A nanobody against an ArsR/SmtB family transcription factor from Hyphomicrobiales

Target sequence: MANETSPTPKQDVDGAVAIFTALADPARLRLLVHMARGEAAVSDLAVATGGRLTTVSARLRVLLSARLVARRRDGRSVLYRLADAHVLMLVSNALDHARETRRP

Starting nanobody, numbered sequentially along the chain: QVQLAETGGGLVQPGGARTLSCAASESLSGFYEMGWYRQAPGKPRELVAEIDLIDGTNYGDSLKGRFTISRDNAANTVNLQMNNLAPEDTALYYCNAKLMRGTRRLSYWGQGTQVTVSS

Backbone model:
């Protein structure tokens, strides 16, 4: 029988790769930074980023699928939020490193 | 426990300039937003300037481009350049830093530094 209750090292690496794949897009990174301030509806994020509702919705689906964001219903609206502080730490660490290596 | 220390306050003549600095006890990369607020006696605390992880900035409505916020990761400080100061800018200026712990958003404040613009 398969050992379904204990993740393997390969499963952990595959999970991490999925997270980095979802982060490999400037527009998705900007959405994550905007959601640091608080929960937001798709319409709020579209206004903040200058994007179309359908495009922002598609980006959020990728982030949701990678569990980088979560959503909840608030009346007739759906609000998106960062999953937790680890998401911000991933983004900030990448930014810190990129800034260090870009200096001539 | 995050600690924030403001410096650079004091007495300044109208039309003058001043730079406030906020030093954090932890790396700036841990905060998704840092900023400056001010409070004059008898008035509510109001936003002066804030800066996020990607250097996105936001300023209070009444400042009309006279103030500039910047981040210095090497010095671990967030700085506020204030130009063309007027008596209405007299206030206690507070540094603020925001972070997440788990899913909770937390906010930390310095003790403030007084800026007084006098005739």
């Amino acid at each position: 029988m398969a050992n379904e209750t204990s993740p393997t090292p390969k499963q952990d690496v595959d999970g991490a790769v999925a997270i980095f794949t979802a982060l490999a897009d400037p527009a998705r990174l900007r959405l994550l930074v905007h959601m640091a301030r608080g929960e937001a509806a798709v319409s709020d994020l579209a206004v903040a980023t200058g994007g179309r509702l359908t495009t922002v919705s598609a980006r959020l689906r990728v982030l949701l699928s990678a569990r980088l964001v979560a959503r909840r219903r608030d009346g007739r609206s759906v609000l998106y939020r960062l999953a937790d502080a680890h998401v911000l730490m991933l983004v900030s660490n990448a930014l810190d490193h990129a800034r260090e290596t870009r200096r001539p | 426990q995050v600690q924030l220390a403001e410096t650079g306050g004091g007495l300044v003549q109208p039309g003058g300039a001043r730079t406030l600095s906020c030093a954090a006890s932890e790396s700036l990369s841990g905060f998704y937003e840092m900023g400056w607020y001010r409070q004059a006696p008898g008035k509510p605390r109001e936003l002066v300037a804030e800066i996020d992880l990607i250097d996105g900035t936001n300023y209070g409505d009444s400042l009309k481009g006279r103030f500039t916020i910047s981040r210095d990761n090497a010095a671990n400080t967030v700085n506020l350049q204030m130009n063309n100061l007027a008596p209405e800018d007299t206030a206690l200026y507070y540094c603020n830093a925001k972070l997440m712990r788990g899913t909770r958003r937390l906010s930390y404040w310095g003790q403030g530094t007084q800026v007084t613009v006098s005739s």

All structures and binding outcomes here are computed predictions, and none comes from an experiment.

The first design makes the binder changes S29Y and G102Y, and computed binding drops sharply. Originally, S29 in CDR1 hydrogen-bonds through backbone to target S92, and G102 in CDR3 pairs backbone to backbone with target A85. The variant cannot be placed reliably, perhaps because these close approaches leave little room for rings.

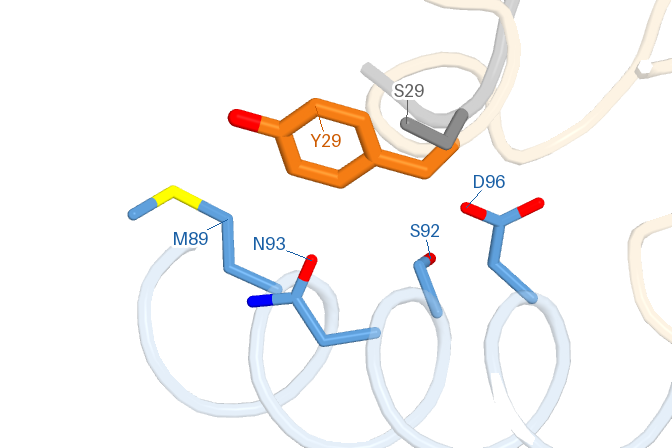
S29Y near target M89, S92, N93 and D96, with the old side chain gray, the new one orange and target residues blue. Throughout, dashed lines are the polar contacts of just the one model drawn; the text goes by what most predictions agree on, which may be fewer bonds.

Pairing S29Y with Y32M is predicted to weaken binding greatly. The CDR1 ring of Y32 lies against target A36, R37 and L88, and flexible methionine may cover them less well. With no dependable pose, neither change can be singled out.

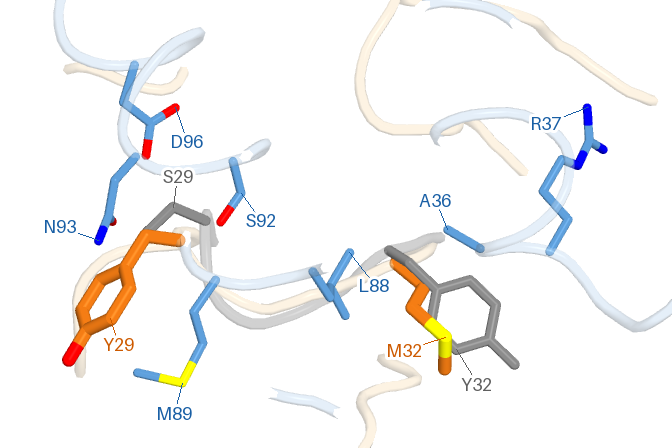
Y32M and S29Y with target A36, R37, L88, S92 and D96.

With Y32F and E33L in CDR1, computed binding goes up. F32 retains target A36 and L88, though not R37. L33 gives up glutamate's salt bridge to target R37 but still rests against it, and binder R105 gains contact with target A36. This patch seems to accept nonpolar coverage in place of a charge pair. Both changes enter the baseline, the best design so far.

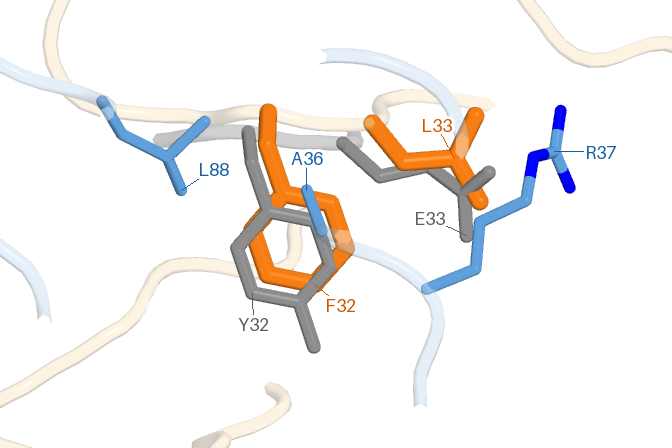
Y32F and E33L beside target A36, R37 and L88.

R101E and L106Y, in CDR3, are predicted to stabilize the complex and are carried forward. Position 101 only grazes target A85 before and after, position 106 has no lasting contact, and binder R105 loses target G38. These contacts do not explain the gain.

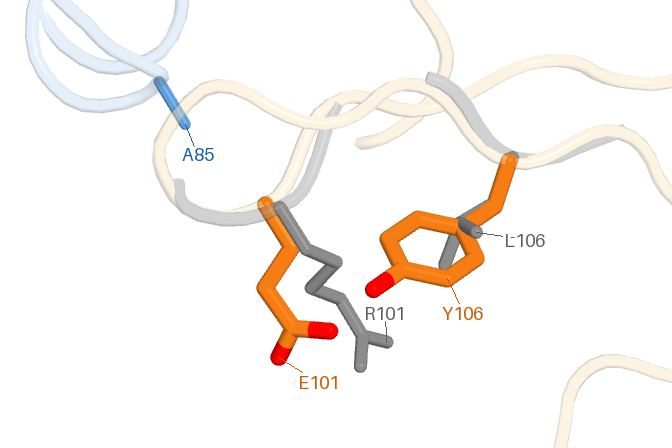
R101E and L106Y, with target A85.

S29N with F32L is predicted to be severely damaging. N29 keeps serine's hydrogen bond to target D96 in this baseline and adds S92, while L32 still meets target A36 and L88. However, binder I54, M100 and T103 lose target R30, L88 and D84, respectively. Local contacts survive, but the wider fit appears to loosen.

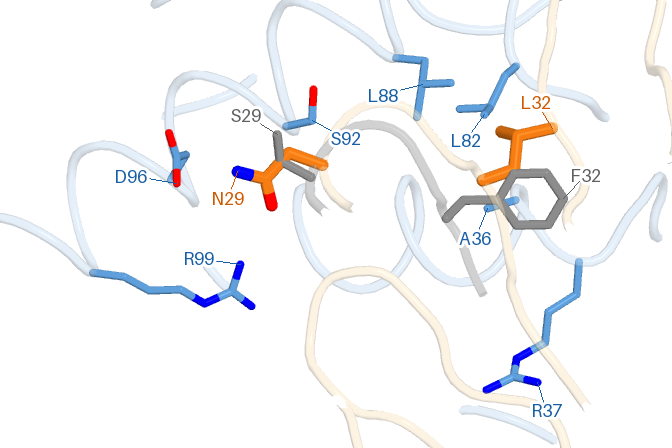
F32L and S29N with target A36, R37, L88, S92 and D96.

Computed binding falls steeply with E50Q and L53S in CDR2, and the pose becomes uncertain. In the baseline, E50 forms a salt bridge with target R37, while L53 nestles against target V33 and S92 and hydrogen-bonds through backbone to R99. Losing the charge, the hydrophobic bulk or both could be responsible.

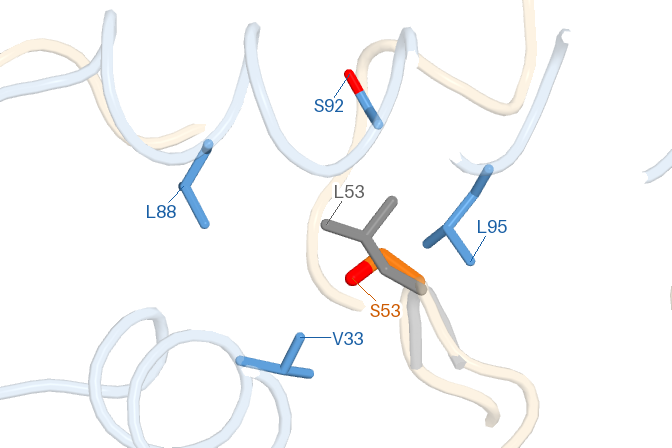
L53S overlaid on the baseline pose, with target V33, L88, S92 and L95.

G30K in CDR1 and G56S in CDR2 are predicted to strengthen binding, and both join the baseline. Neither position touches the target consistently, before or after, and binder I54 loses target L95. Replacing glycines may steady the loops, but the contacts offer no explanation.

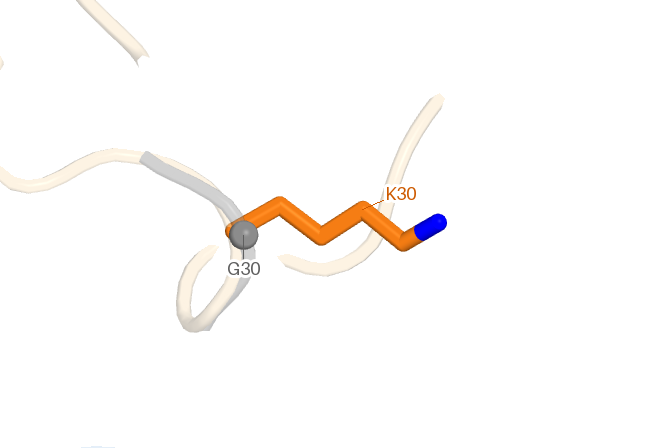
G30K, with no target residue near enough to draw.

The combination of S29I and L53F is predicted to destabilize the complex greatly, leaving no trustworthy pose. Isoleucine cannot make serine's side-chain hydrogen bond to target D96, and phenylalanine may fit poorly in leucine's place between target V33 and S92.

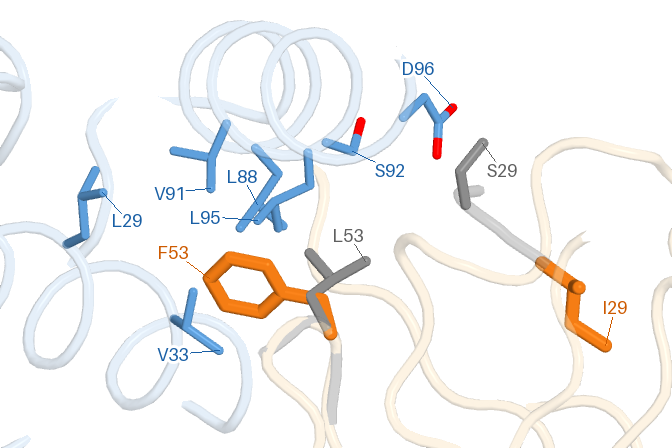
L53F and S29I overlaid on the baseline pose, with target V33, L88, S92, L95 and D96.

I54A and M100F are predicted to be tolerated, with computed binding about level, so the baseline stands. A54 in CDR2 keeps target V33 but loses R30. F100 in CDR3 covers target L82, D84, A85 and L88 as methionine does, suggesting that either hydrophobic side chain can serve. Binder L53 gains target L88, while the neighboring CDR3 loses its links from G102 to target A85, T103 to D84 and R105 to M35. Gains and losses may cancel.

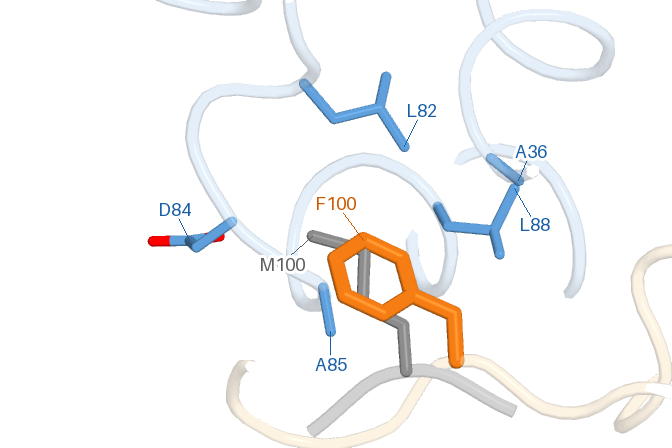
M100F among target A36, L82, D84, A85 and L88.

F32I plus E101Y sends computed binding far down. F32 now reaches target A36, R37 and L88, whereas I32 misses R37. Y101, like glutamate, just brushes target A85. Although binder D52 gains a salt bridge to target R37, binder M100 loses target L88, L53 loses V33 and R105 loses its packing against A36. The ring may help seat its neighbors.

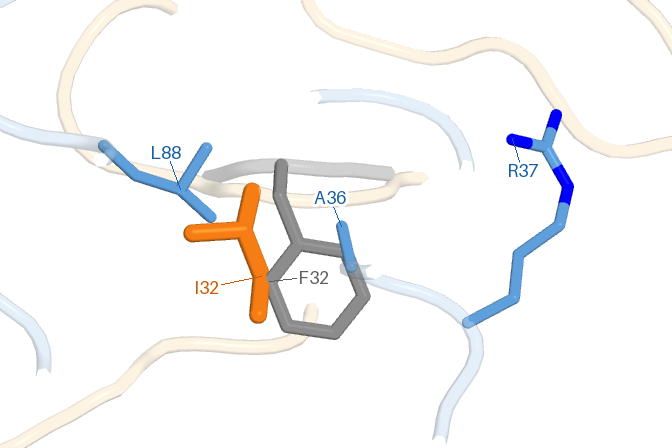
F32I beside target A36, R37 and L88.

F32Y and T103G are predicted to weaken binding. Y32 holds target A36 and L88 but not R37. G103 lacks the side chain that threonine rests on target D84, and binder M100 loses D84 too. The salt bridge from binder D55 to target R99 also goes, and new CDR1 contacts with target D96 apparently do not compensate.

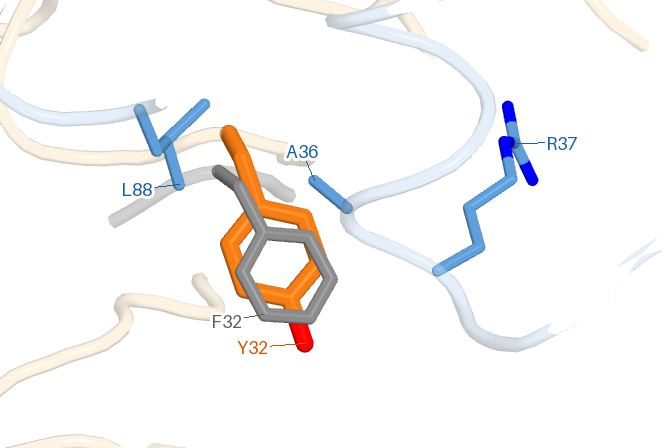
F32Y with target A36, R37 and L88.

D52Y with E101D is predicted to be highly damaging, and no reliable pose emerges. D52 in CDR2 sits against target V33, near R37, where a neutral ring might crowd the interface. E101 hardly touches target A85, so D52Y is the likelier cause, though it is not tested alone.

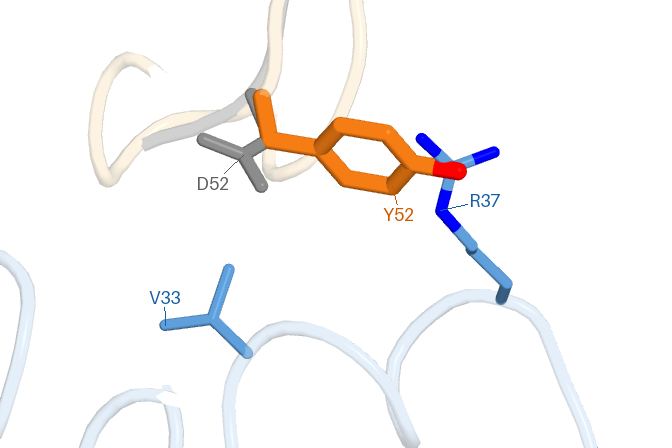
D52Y overlaid on the baseline pose, with target V33 and R37.

When F32Y accompanies R105H, computed binding goes down sharply. Y32 preserves the ring's contacts this time. R105 hydrogen-bonds to the backbone of target M35 and A36 and lies along A36 and R37, but H105 keeps only the A36 hydrogen bond. Arginine's reach and multiple donors probably suit the end of this target helix.

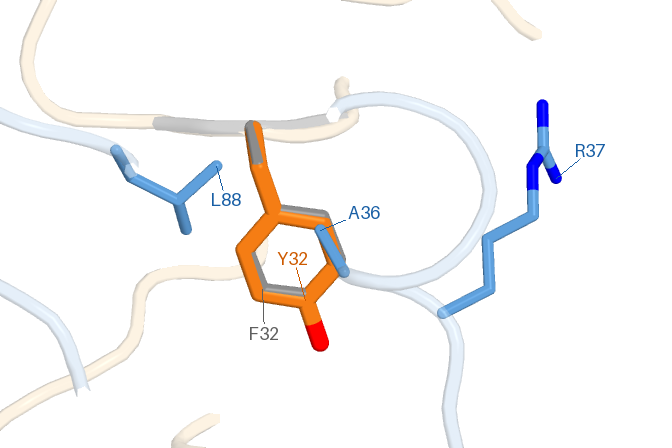
F32Y near target A36, R37 and L88.

A large destabilization is predicted for F32I with G102I. I32 again misses target R37, and binder M100 again loses target L88. I102 keeps the backbone bond to target A85, yet binder R105 loses its M35 bond and A36 packing. The repeated losses point toward position 32 without clearing position 102.

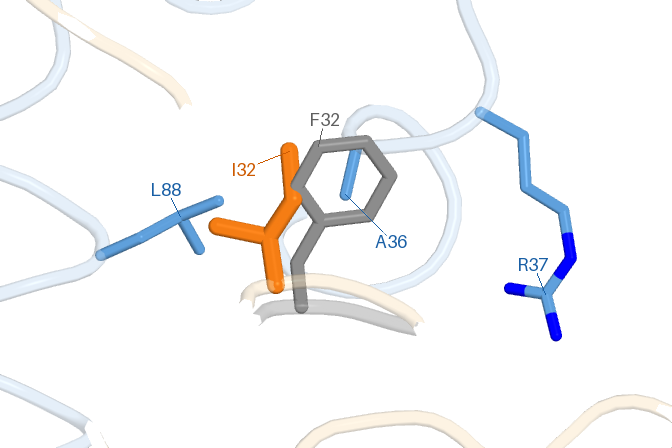
F32I against target A36, R37 and L88.

Computed binding goes down with L33N and L53I. The shorter, polar N33 scarcely reaches target R37, which leucine covers. I53 retains target V33 and the backbone bond to R99 but trades S92 for V91 and L95. Side-chain shape may matter here as well as hydrophobicity.

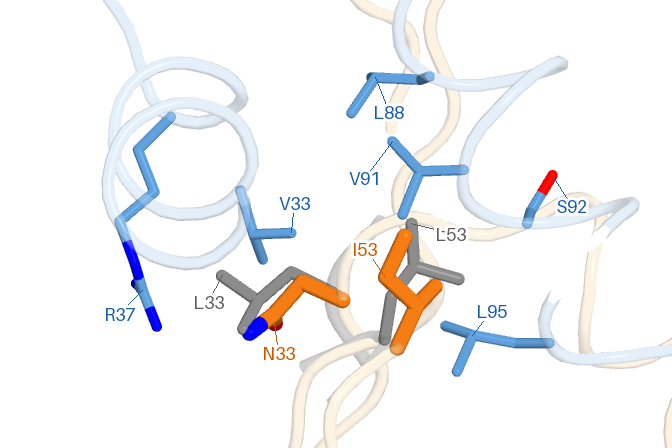
L53I and L33N with target V33, R37, L88, V91, S92 and L95.

L33Q and M100D are predicted to weaken binding drastically, and the binder's placement becomes doubtful. Glutamine replaces a nonpolar contact with target R37. Aspartate would put a negative charge beside target D84 and against L82, A85 and L88, a plausible mismatch where methionine and phenylalanine both fit.

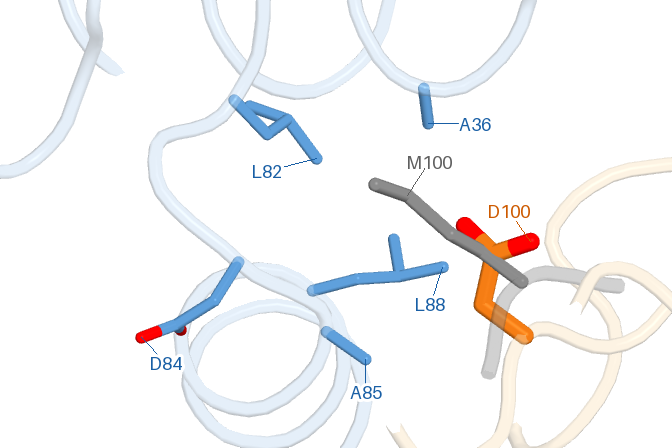
M100D with target A36, L82, D84, A85 and L88.

With S29H and I54W, computed binding drops heavily. H29 trades the hydrogen bond to target D96 for bonds to S92 and N93, and W54 adds target L29 and L95 to isoleucine's R30 and V33. Meanwhile binder D52 and L53 lose target V33, and F32 loses R37. The bulkier residues may displace better contacts.

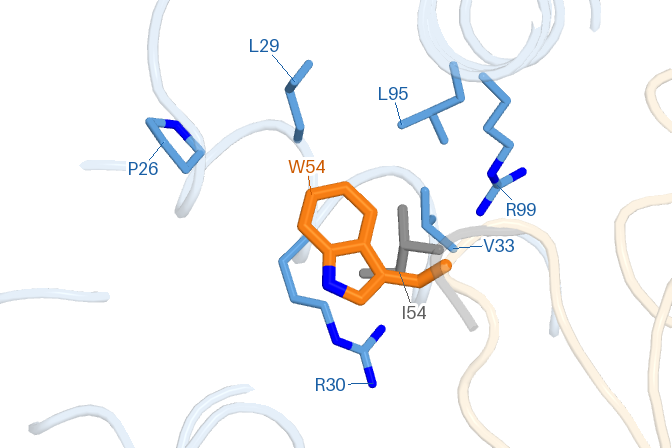
I54W among target P26, L29, R30, V33, L95 and R99.

The best design carries G30K, Y32F, E33L, G56S, R101E and L106Y. It has a confidently modelled interface and is predicted to bind much more strongly than the starting nanobody.

Final sequence: QVQLAETGGGLVQPGGARTLSCAASESLSKFFLMGWYRQAPGKPRELVAEIDLIDSTNYGDSLKGRFTISRDNAANTVNLQMNNLAPEDTALYYCNAKLMEGTRRYSYWGQGTQVTVSS

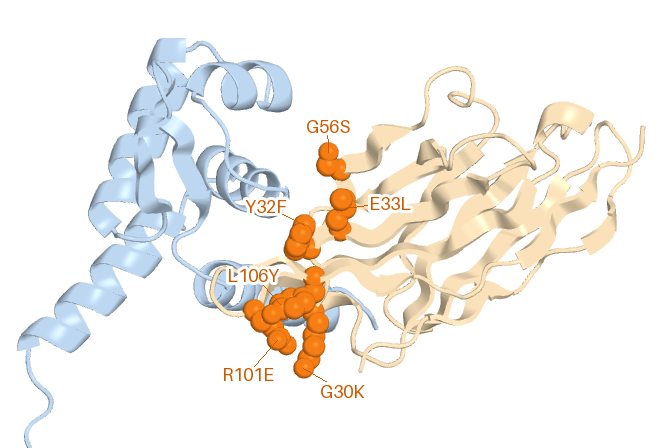
The final complex, with the target pale blue, the binder pale orange and changed side chains as orange spheres.

The predictions favor hydrophobic coverage of the target's helices, although paired changes make each position's preference an inference. The binder is best served by phenylalanine at 32 against target A36, R37 and L88, leucine at 33 against R37, leucine at 53 against V33 and S92, and methionine or possibly phenylalanine at 100 against L82, D84, A85 and L88. Position 54, on target V33, seems to tolerate a smaller side chain than isoleucine.

Around these, the predictions favor acidic binder residues E50 and D55 opposite target R37 and R99, a small S29 bonding to D96, a compact D52 by V33, G102 and T103 along A85 and D84, and R105 reaching the M35 and A36 backbone. K30, S56, E101 and Y106 accompany predicted gains for reasons the contacts leave open. The changes to avoid are larger residues at 29, 52 or 102, tryptophan at 54, nonaromatic residues at 32, polar amides at 33, an acid at 100, and replacements for L53 or R105. Extra local contacts are not predicted to help when the central ones are lost.